Researcher: The target is a bacterial GCN5-related N-acetyltransferase: MKEIPTIQLDRLTLRPFSLEDASAVQDLAGDPYIAATTLYIPHPYEDGMAEDWIKTHAVNYHEGRSLELAIVHTEEKFLIGAICIGLNKMFDNGELAYWIGKPYKNNGYCTEAARGIIRYAFEQLDLNRVYARYLGKNPASGKVMKKLGMKYEGTLRQHVLKRGEYQDLIYYGLLKNEFFSENT

The starting binder is a nanobody: EVQLVESGGGLVQPGGSLTLSCAASGFRVSSFYNAWYRQAPGKKRELVAGIARDGSTNYMDSVKGRFTISRDNAKNSVYLQMNSLRAEDTAVYYCATRLGQLFDPDLENYLLWGQGTLVTVSS

Modelled complex:
């Protein structure tokens, strides 16, 4: 039986969520900014949704569907956000997804966390490729993808209808050998 | 203890009705997208009906007007009412829940599956 890992980074710890995180998850993920900048986070974020979500992480990991980690400030111990890899073990690829709580944006936390989980995915989960998608109206995610060394792979024009507006869906990808040649 | 358990399958004559039930444990069905899939022998698993967090539903074309998906939050269960059954509806029916909040809820890779219940429609 595999347990969800803890990954120590420079300023951040990526660790399993616990039910004690649920209140902070609801507060952070419930901000309309998070709903506007992500594809699938529920809005309104109602009581009990964080608990229900957290309870799924162990079975999803054990059954090879996803790795879902809390982003925590190592020194001060507060929750910053969530970072996850959805797994396709048939083809050894993973989908990176994340959110950073609005108060914690623009501190480089997303890039640090993403670099850490991607390294874990390539080294410990034996993935060949990690990719990510973001809404065209969220250019901050594009900047993160570029900082990670990910390559542009395409735009699906007006592919998503979100809050009455059609938005582009933008894809970036990263191969294992690209990650390690840029970070050696 | 996160699981889905289906019941209610069986043998029925064409034109008959069945109600399938899916009891969830370890999470509330209202927090996720829930669906019924089916798989006939030798065929690919296909989406039959879905119900979103907000209660909106979707159906495959061949079952529209005959099947109804519903959710009872108090019983933590999802149902599929199947009316006017046809031989083509013979399959193992699976309850599924799309677990997660950051990934596409329509991708089968992110589904928690029940073990299935057999529906046989025979003349």
């Amino acid at each position: 039986m595999k347990e969800i890992p803890t990954i120590q980074l420079d300023r951040l710890t990526l660790r399993p969520f616990s039910l004690e995180d649920a209140s902070a998850v609801q507060d952070l993920a419930g901000d309309p900014y998070i709903a506007a900048t992500t594809l699938y986070i529920p809005h309104p974020y109602e009581d009990g949704m964080a608990e229900d979500w957290i309870k799924t992480h162990a079975v999803n990991y054990h059954e090879g569907r996803s790795l879902e980690l809390a982003i925590v400030h190592t020194e001060e111990k507060f929750l910053i956000g969530a970072i996850c890899i959805g797994l396709n073990k048939m083809f050894d690829n993973g989908e990176l997804a994340y959110w950073i709580g609005k108060p914690y944006k623009n501190n480089g936390y997303c890039t640090e966390a993403a670099r850490g989980i991607i390294r874990y995915a390539f080294e410990q989960l034996d993935l060949n490729r990690v990719y990510a998608r973001y809404l065209g109206k969220n250019p901050a995610s594009g900047k993160v993808m570029k900082k990670l060394g990910m390559k542009y792979e395409g735009t699906l024009r007006q592919h998503v209808l979100k809050r009455g507006e059609y938005q582009d869906l933008i894809y970036y990808g990263l191969l294992k050998n690209e990650f390690f040649s840029e970070n050696t | 203890e996160v699981q889905l358990v289906e019941s209610g399958g069986g043998l029925v004559q064409p034109g008959g009705s069945l109600t399938l039930s899916c009891a969830a444990s370890g999470f509330r069905v209202s927090s996720f997208y829930n669906a019924w899939y089916r798989q006939a022998p030798g065929k690919k698993r296909e989406l039959v009906a879905g119900i979103a967090r907000d209660g909106s539903t979707n159906y495959m074309d061949s079952v529209k007007g005959r099947f109804t998906i519903s959710r009872d939050n108090a019983k933590n269960s999802v149902y599929l009412q199947m009316n006017s059954l046809r031989a083509e509806d013979t399959a193992v029916y699976y309850c599924a829940t799309r677990l997660g909040q950051l990934f596409d809820p329509d991708l089968e890779n992110y589904l928690l599956w029940g073990q299935g219940t057999l529906v046989t429609v025979s003349s």

How does it sit, numbering each chain sequentially?

Modeller: The structures and outcomes here are all computed predictions, not laboratory measurements. In the binder's CDR1, R28, S31 and F32 gather around the target's helical D52. In CDR3, L99 rests on target T56, Q101 pairs backbones with target I41, and L102 and F103 lie against the target's strands around C84 and A97. Binder D104 and P105 meet the target's loop residue Y40.

Researcher: Would S to G at position 31, with L to N at position 99, be a step backward?

Modeller: Yes, predicted binding worsens. Binder S31 loses the hydroxyl that can hydrogen-bond to target D52, and the leucine against target T56 turns polar. The mutant has no reliable pose, and neither replacement can be blamed alone.

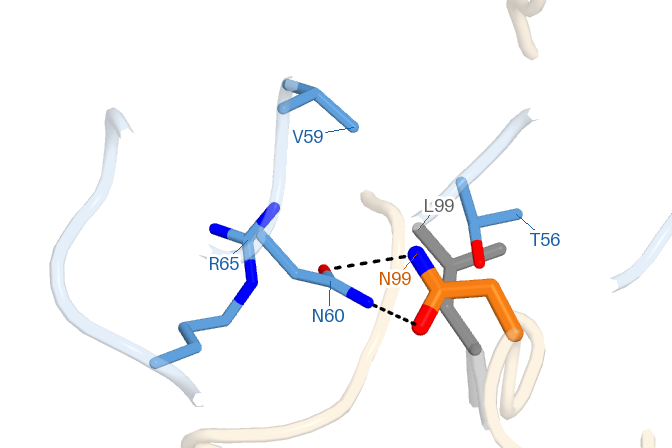
L to N at binder position 99, old side chain gray and new orange, with target T56, V59, N60 and R65 in blue. Each close-up shows one of several predicted models, with close polar atoms joined by dashes; a bond that most other predictions lack is treated as absent in the text.

Researcher: Does F to R at position 27, with F to E at position 103, improve recognition?

Modeller: No, modelled recognition worsens. Binder F27 only grazes target D52, whereas F103 covers target C84, I85, G86, E95 and A97. A glutamate might be repelled by E95, but the placement is uncertain and the two effects are mixed.

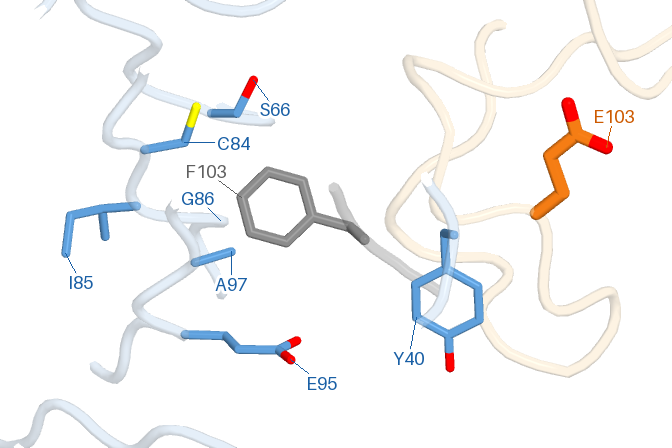
F to E at binder position 103, laid onto the earlier pose, with target C84, G86, E95 and A97.

Researcher: Is F to Y at position 27 likely to gain or lose affinity?

Modeller: Likely neither; predicted affinity holds. The tyrosine leans more fully on target D52, while binder R53 in CDR2 leaves target P42, perhaps an even trade. The starting design remains the baseline.

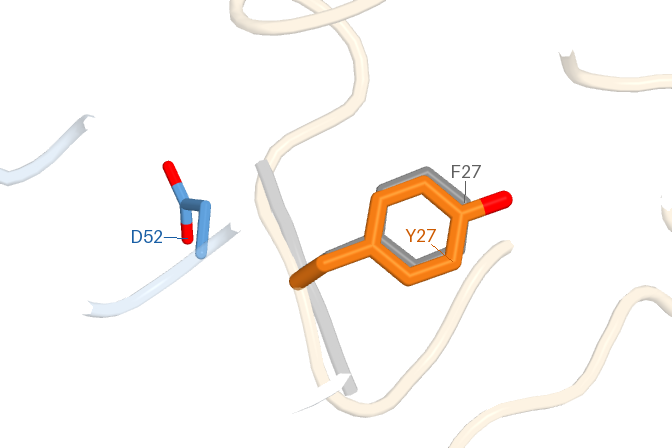
F to Y at binder position 27, beside target D52.

Researcher: Say whether F to P at position 103 raises binding.

Modeller: It doesn't; it lowers predicted binding, and no dependable pose emerges. Proline probably cannot cover the target's strands as the aromatic ring does, and it may distort CDR3.

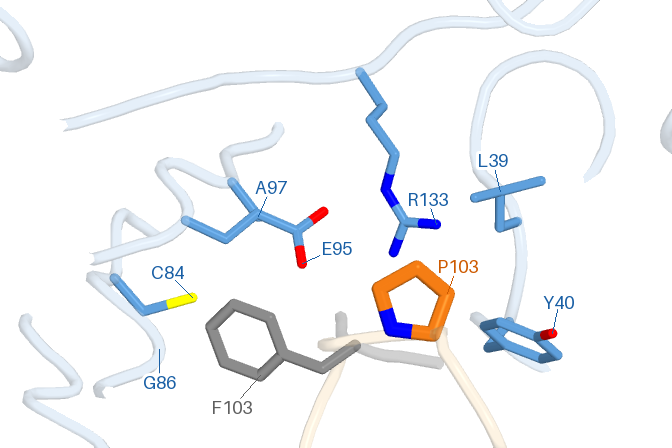
F to P at binder position 103, with target Y40, C84, G86, E95 and A97.

Researcher: Explain briefly how L to K at position 99 changes binding.

Modeller: It erodes computed binding. A long, charged side chain may fit poorly where leucine meets the target's helix at T56, though the mutant's placement is too uncertain to show this.

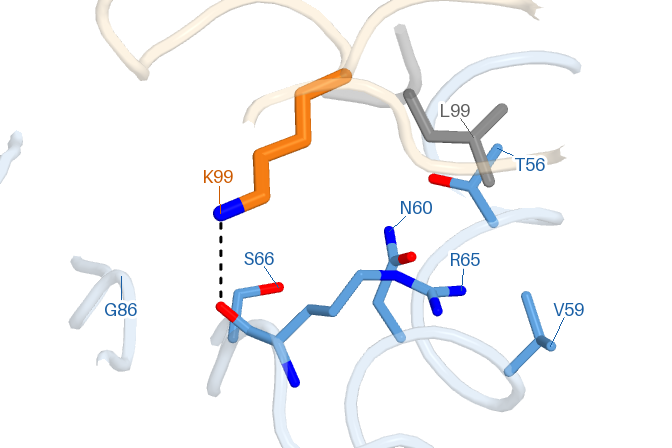
L to K at binder position 99, with target T56, V59, N60 and R65.

Researcher: Does G to M at position 100 reduce binding?

Modeller: No, it increases predicted binding. Glycine hardly reaches target W53, while methionine lies against the target's loop residue R65. The backbone of binder L99 also gains hydrogen bonds to target T56 and N60. The flexible side chain plausibly fills unused space and settles this stretch of CDR3. This mutant becomes the baseline.

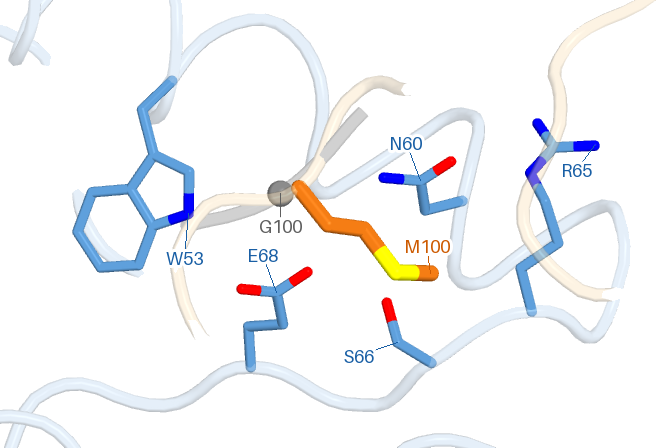
G to M at binder position 100, with target W53, N60 and R65.

Researcher: Would F to W at position 103 be a step backward?

Modeller: Yes, modelled binding worsens. Tryptophan keeps the old contacts, adds target S66 and E68, and hydrogen-bonds to the backbone of target E95. However, binder Q101 loses its backbone bond to target I41, and binder L102 leaves target Y98 and W99. The larger ring seems to dislodge its neighbours.

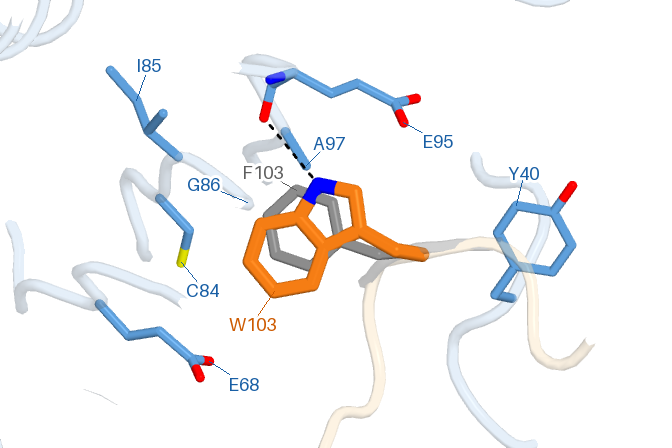
F to W at binder position 103, with target E68, C84, E95 and A97.

Researcher: Does R to E at position 28, with L to F at position 111, confer better recognition?

Modeller: No, predicted recognition worsens sharply, leaving no trustworthy pose. Binder R28 forms a salt bridge with target D52 and a hydrogen bond to the backbone of target D47, while binder L111 merely brushes target R65. Reversing the charge beside those acids is the likelier cause, but it is not isolated.

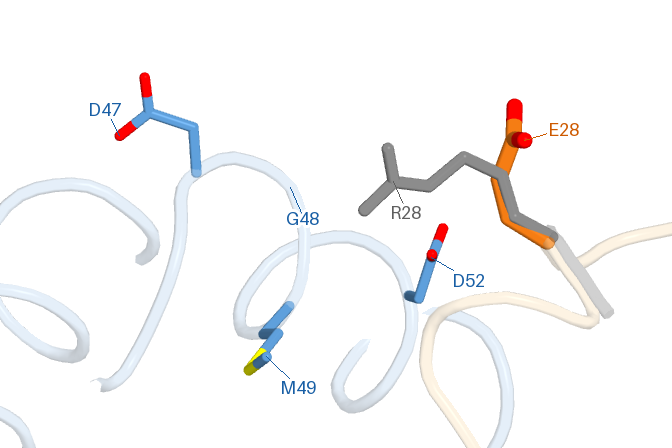
R to E at binder position 28, with target D47, G48, M49 and D52.

Researcher: Assess whether L to F at position 99 gains or loses affinity.

Modeller: It is expected to lose affinity. The ring spreads over target T56, V59 and N60, but this position's backbone hydrogen bonds to T56 and N60 disappear. Its bulk may hold the loop away from the helix.

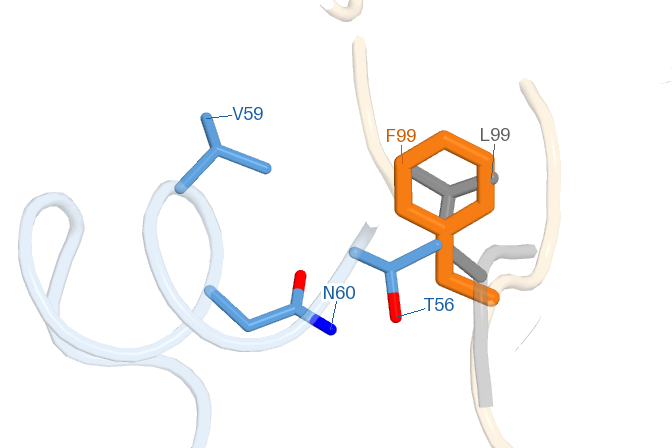
L to F at binder position 99, with target T56, V59 and N60.

Researcher: Say whether L to M at position 102 raises binding.

Modeller: It doesn't; computed binding is flat. Methionine still meets target I41, C84, A97, Y98 and W99, although it misses W53, and binder Q101 loses its backbone bond to I41. This largely hydrophobic pocket apparently accepts either side chain. The baseline keeps leucine.

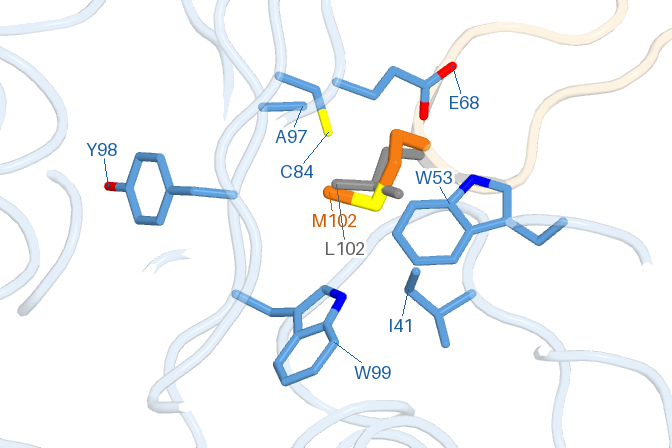
L to M at binder position 102, with target I41, W53, C84, Y98 and W99.

Researcher: How does F to R at position 32, with D to I at position 104, change binding?

Modeller: It severely erodes predicted binding. In the baseline, binder F32 lies against target D52 and T56, while binder D104 touches target Y40 and forms a salt bridge with target R133. Losing either the ring or the acid could matter, and there is no credible pose to help separate them.

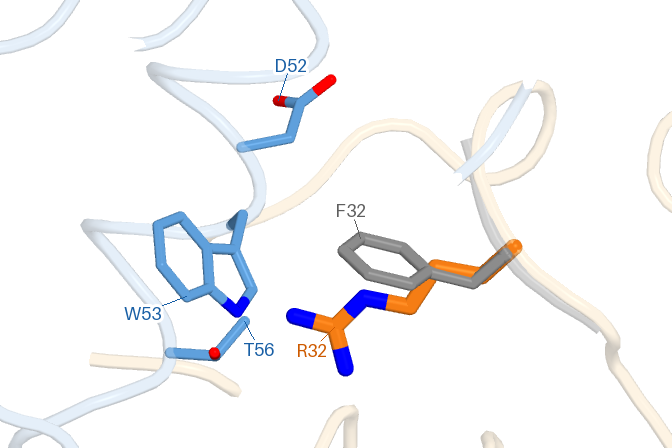
F to R at binder position 32, laid onto the earlier pose, with target D52, W53 and T56.

Researcher: Does M to P at position 100 reduce binding?

Modeller: Yes, modelled binding falls steeply, and the mutant cannot be placed reliably. Proline lacks methionine's reach toward target R65. Since even glycine supports a pose here, proline's constraint on the backbone probably contributes too.

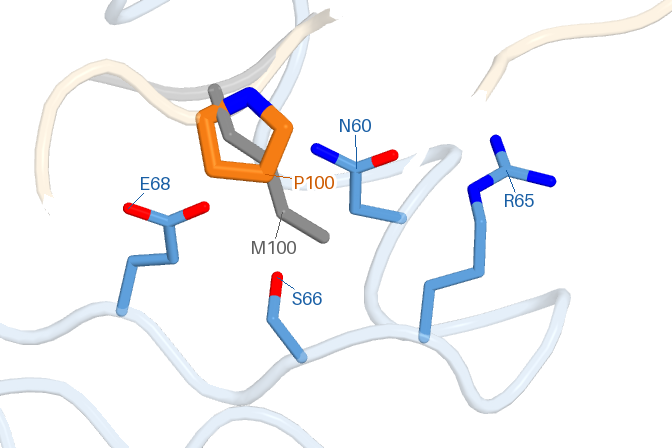
M to P at binder position 100, with target N60, R65, S66 and E68.

Researcher: Would F to S at position 103 set the binder back?

Modeller: Yes, predicted binding worsens. Serine only skims the surface that phenylalanine covers. Despite some new contacts elsewhere, binder M100 leaves target R65, and binder L99 and Q101 lose backbone bonds to target N60 and I41, respectively. The ring appears to help seat the whole loop.

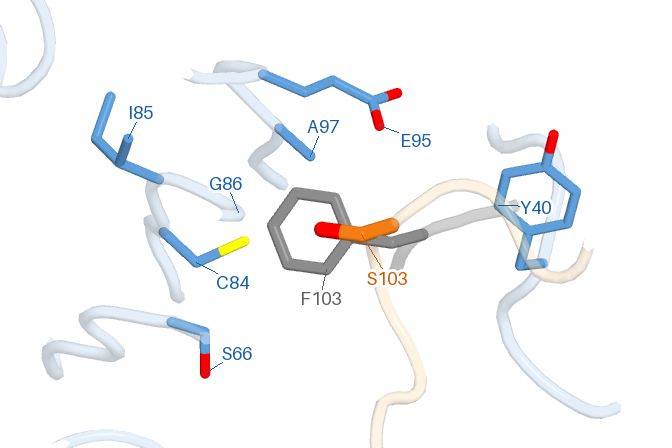
F to S at binder position 103, with target Y40, C84, G86 and E95.

Researcher: Does L to N at position 99, by itself, improve recognition?

Modeller: No; computed recognition is about the same, so leucine stays. Asparagine keeps the packing and backbone bond with target T56, and bonds to target N60 through its side chain instead of its backbone. This doesn't prove that position 31 caused the earlier pair's decline, because the baseline now carries M100.

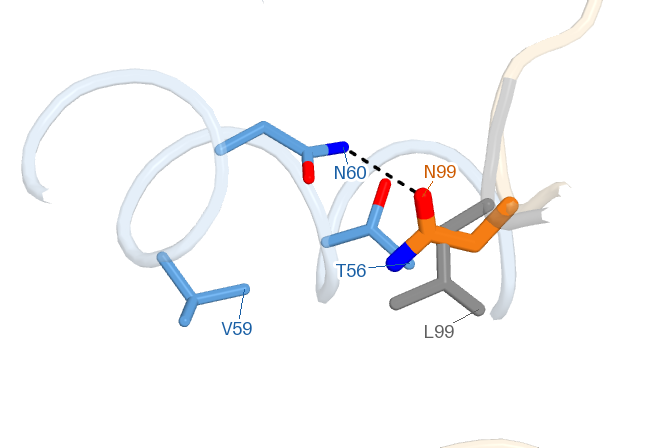
L to N at binder position 99, with target T56, V59 and N60.

Researcher: Is L to S at position 99 likely to gain or lose affinity?

Modeller: It is predicted to gain a great deal. Serine stays against target T56 and hydrogen-bonds to target N60. Binder F27, F32 and M100 also gain packing against target D52, W53 and N60, respectively. Asparagine bonds to N60 without such a benefit, so serine's smaller size may be what lets both loops settle closer. This becomes the baseline.

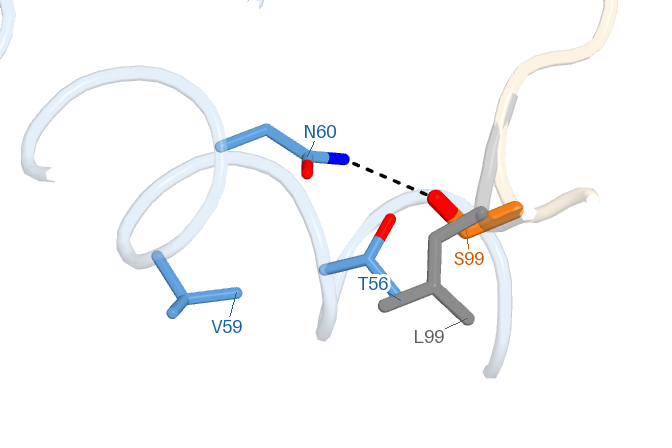
L to S at binder position 99, with target T56, V59 and N60.

Researcher: Say whether Y to R at position 33, with R to G at position 98, raises binding.

Modeller: It does in the prediction, and both replacements join the baseline. Neither position, in CDR1 and CDR3 respectively, touches the target consistently before or after. Binder R53 shifts from target M49 to P42, and binder M100 leaves target N60. These contacts don't explain the gain, and neither replacement can take the credit alone.

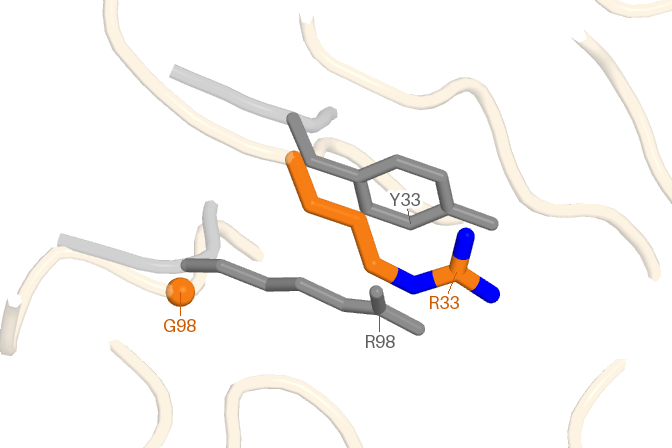
Y to R at binder position 33 and R to G at position 98, with no target residue near enough to draw.

Researcher: Which design ranks best overall?

Modeller: The one carrying R33, G98, S99 and M100: EVQLVESGGGLVQPGGSLTLSCAASGFRVSSFRNAWYRQAPGKKRELVAGIARDGSTNYMDSVKGRFTISRDNAKNSVYLQMNSLRAEDTAVYYCATGSMQLFDPDLENYLLWGQGTLVTVSS

Its predicted binding is far better than the starting design's, and its interface is modelled with confidence.

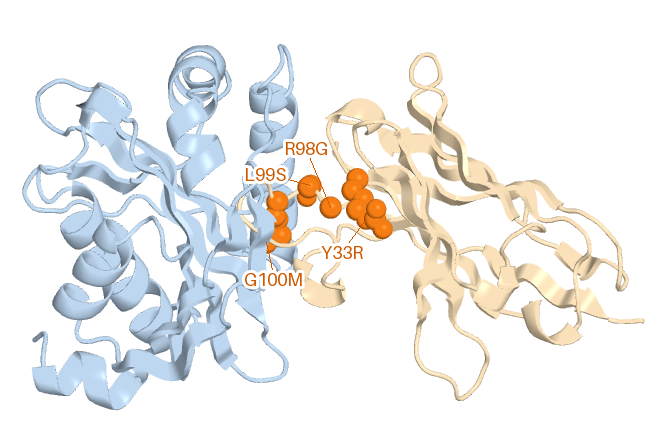
The whole final complex, target pale blue and binder pale orange, with side chains that differ from the start as orange spheres.

Researcher: What does this target want from a binder?

Modeller: The predictions favor a hydrophobic CDR3 core against the target's strands: leucine or methionine at binder position 102, and phenylalanine at 103 over tryptophan, serine or proline. Beside them, binder Q101 pairs backbones with target I41. Position 99 does best with a small, polar serine facing target T56 and N60, and poorly with lysine or phenylalanine. Position 100 favors methionine reaching target R65, and strongly disfavors proline.

The evidence from paired replacements is less specific. It favors binder R33 and G98 together, and keeping a positive R28 and an aromatic F32 by target D52, with an acidic D104 by target Y40. Throughout, the predictions discourage extra bulk that adds contacts at the cost of the loop's backbone hydrogen bonds.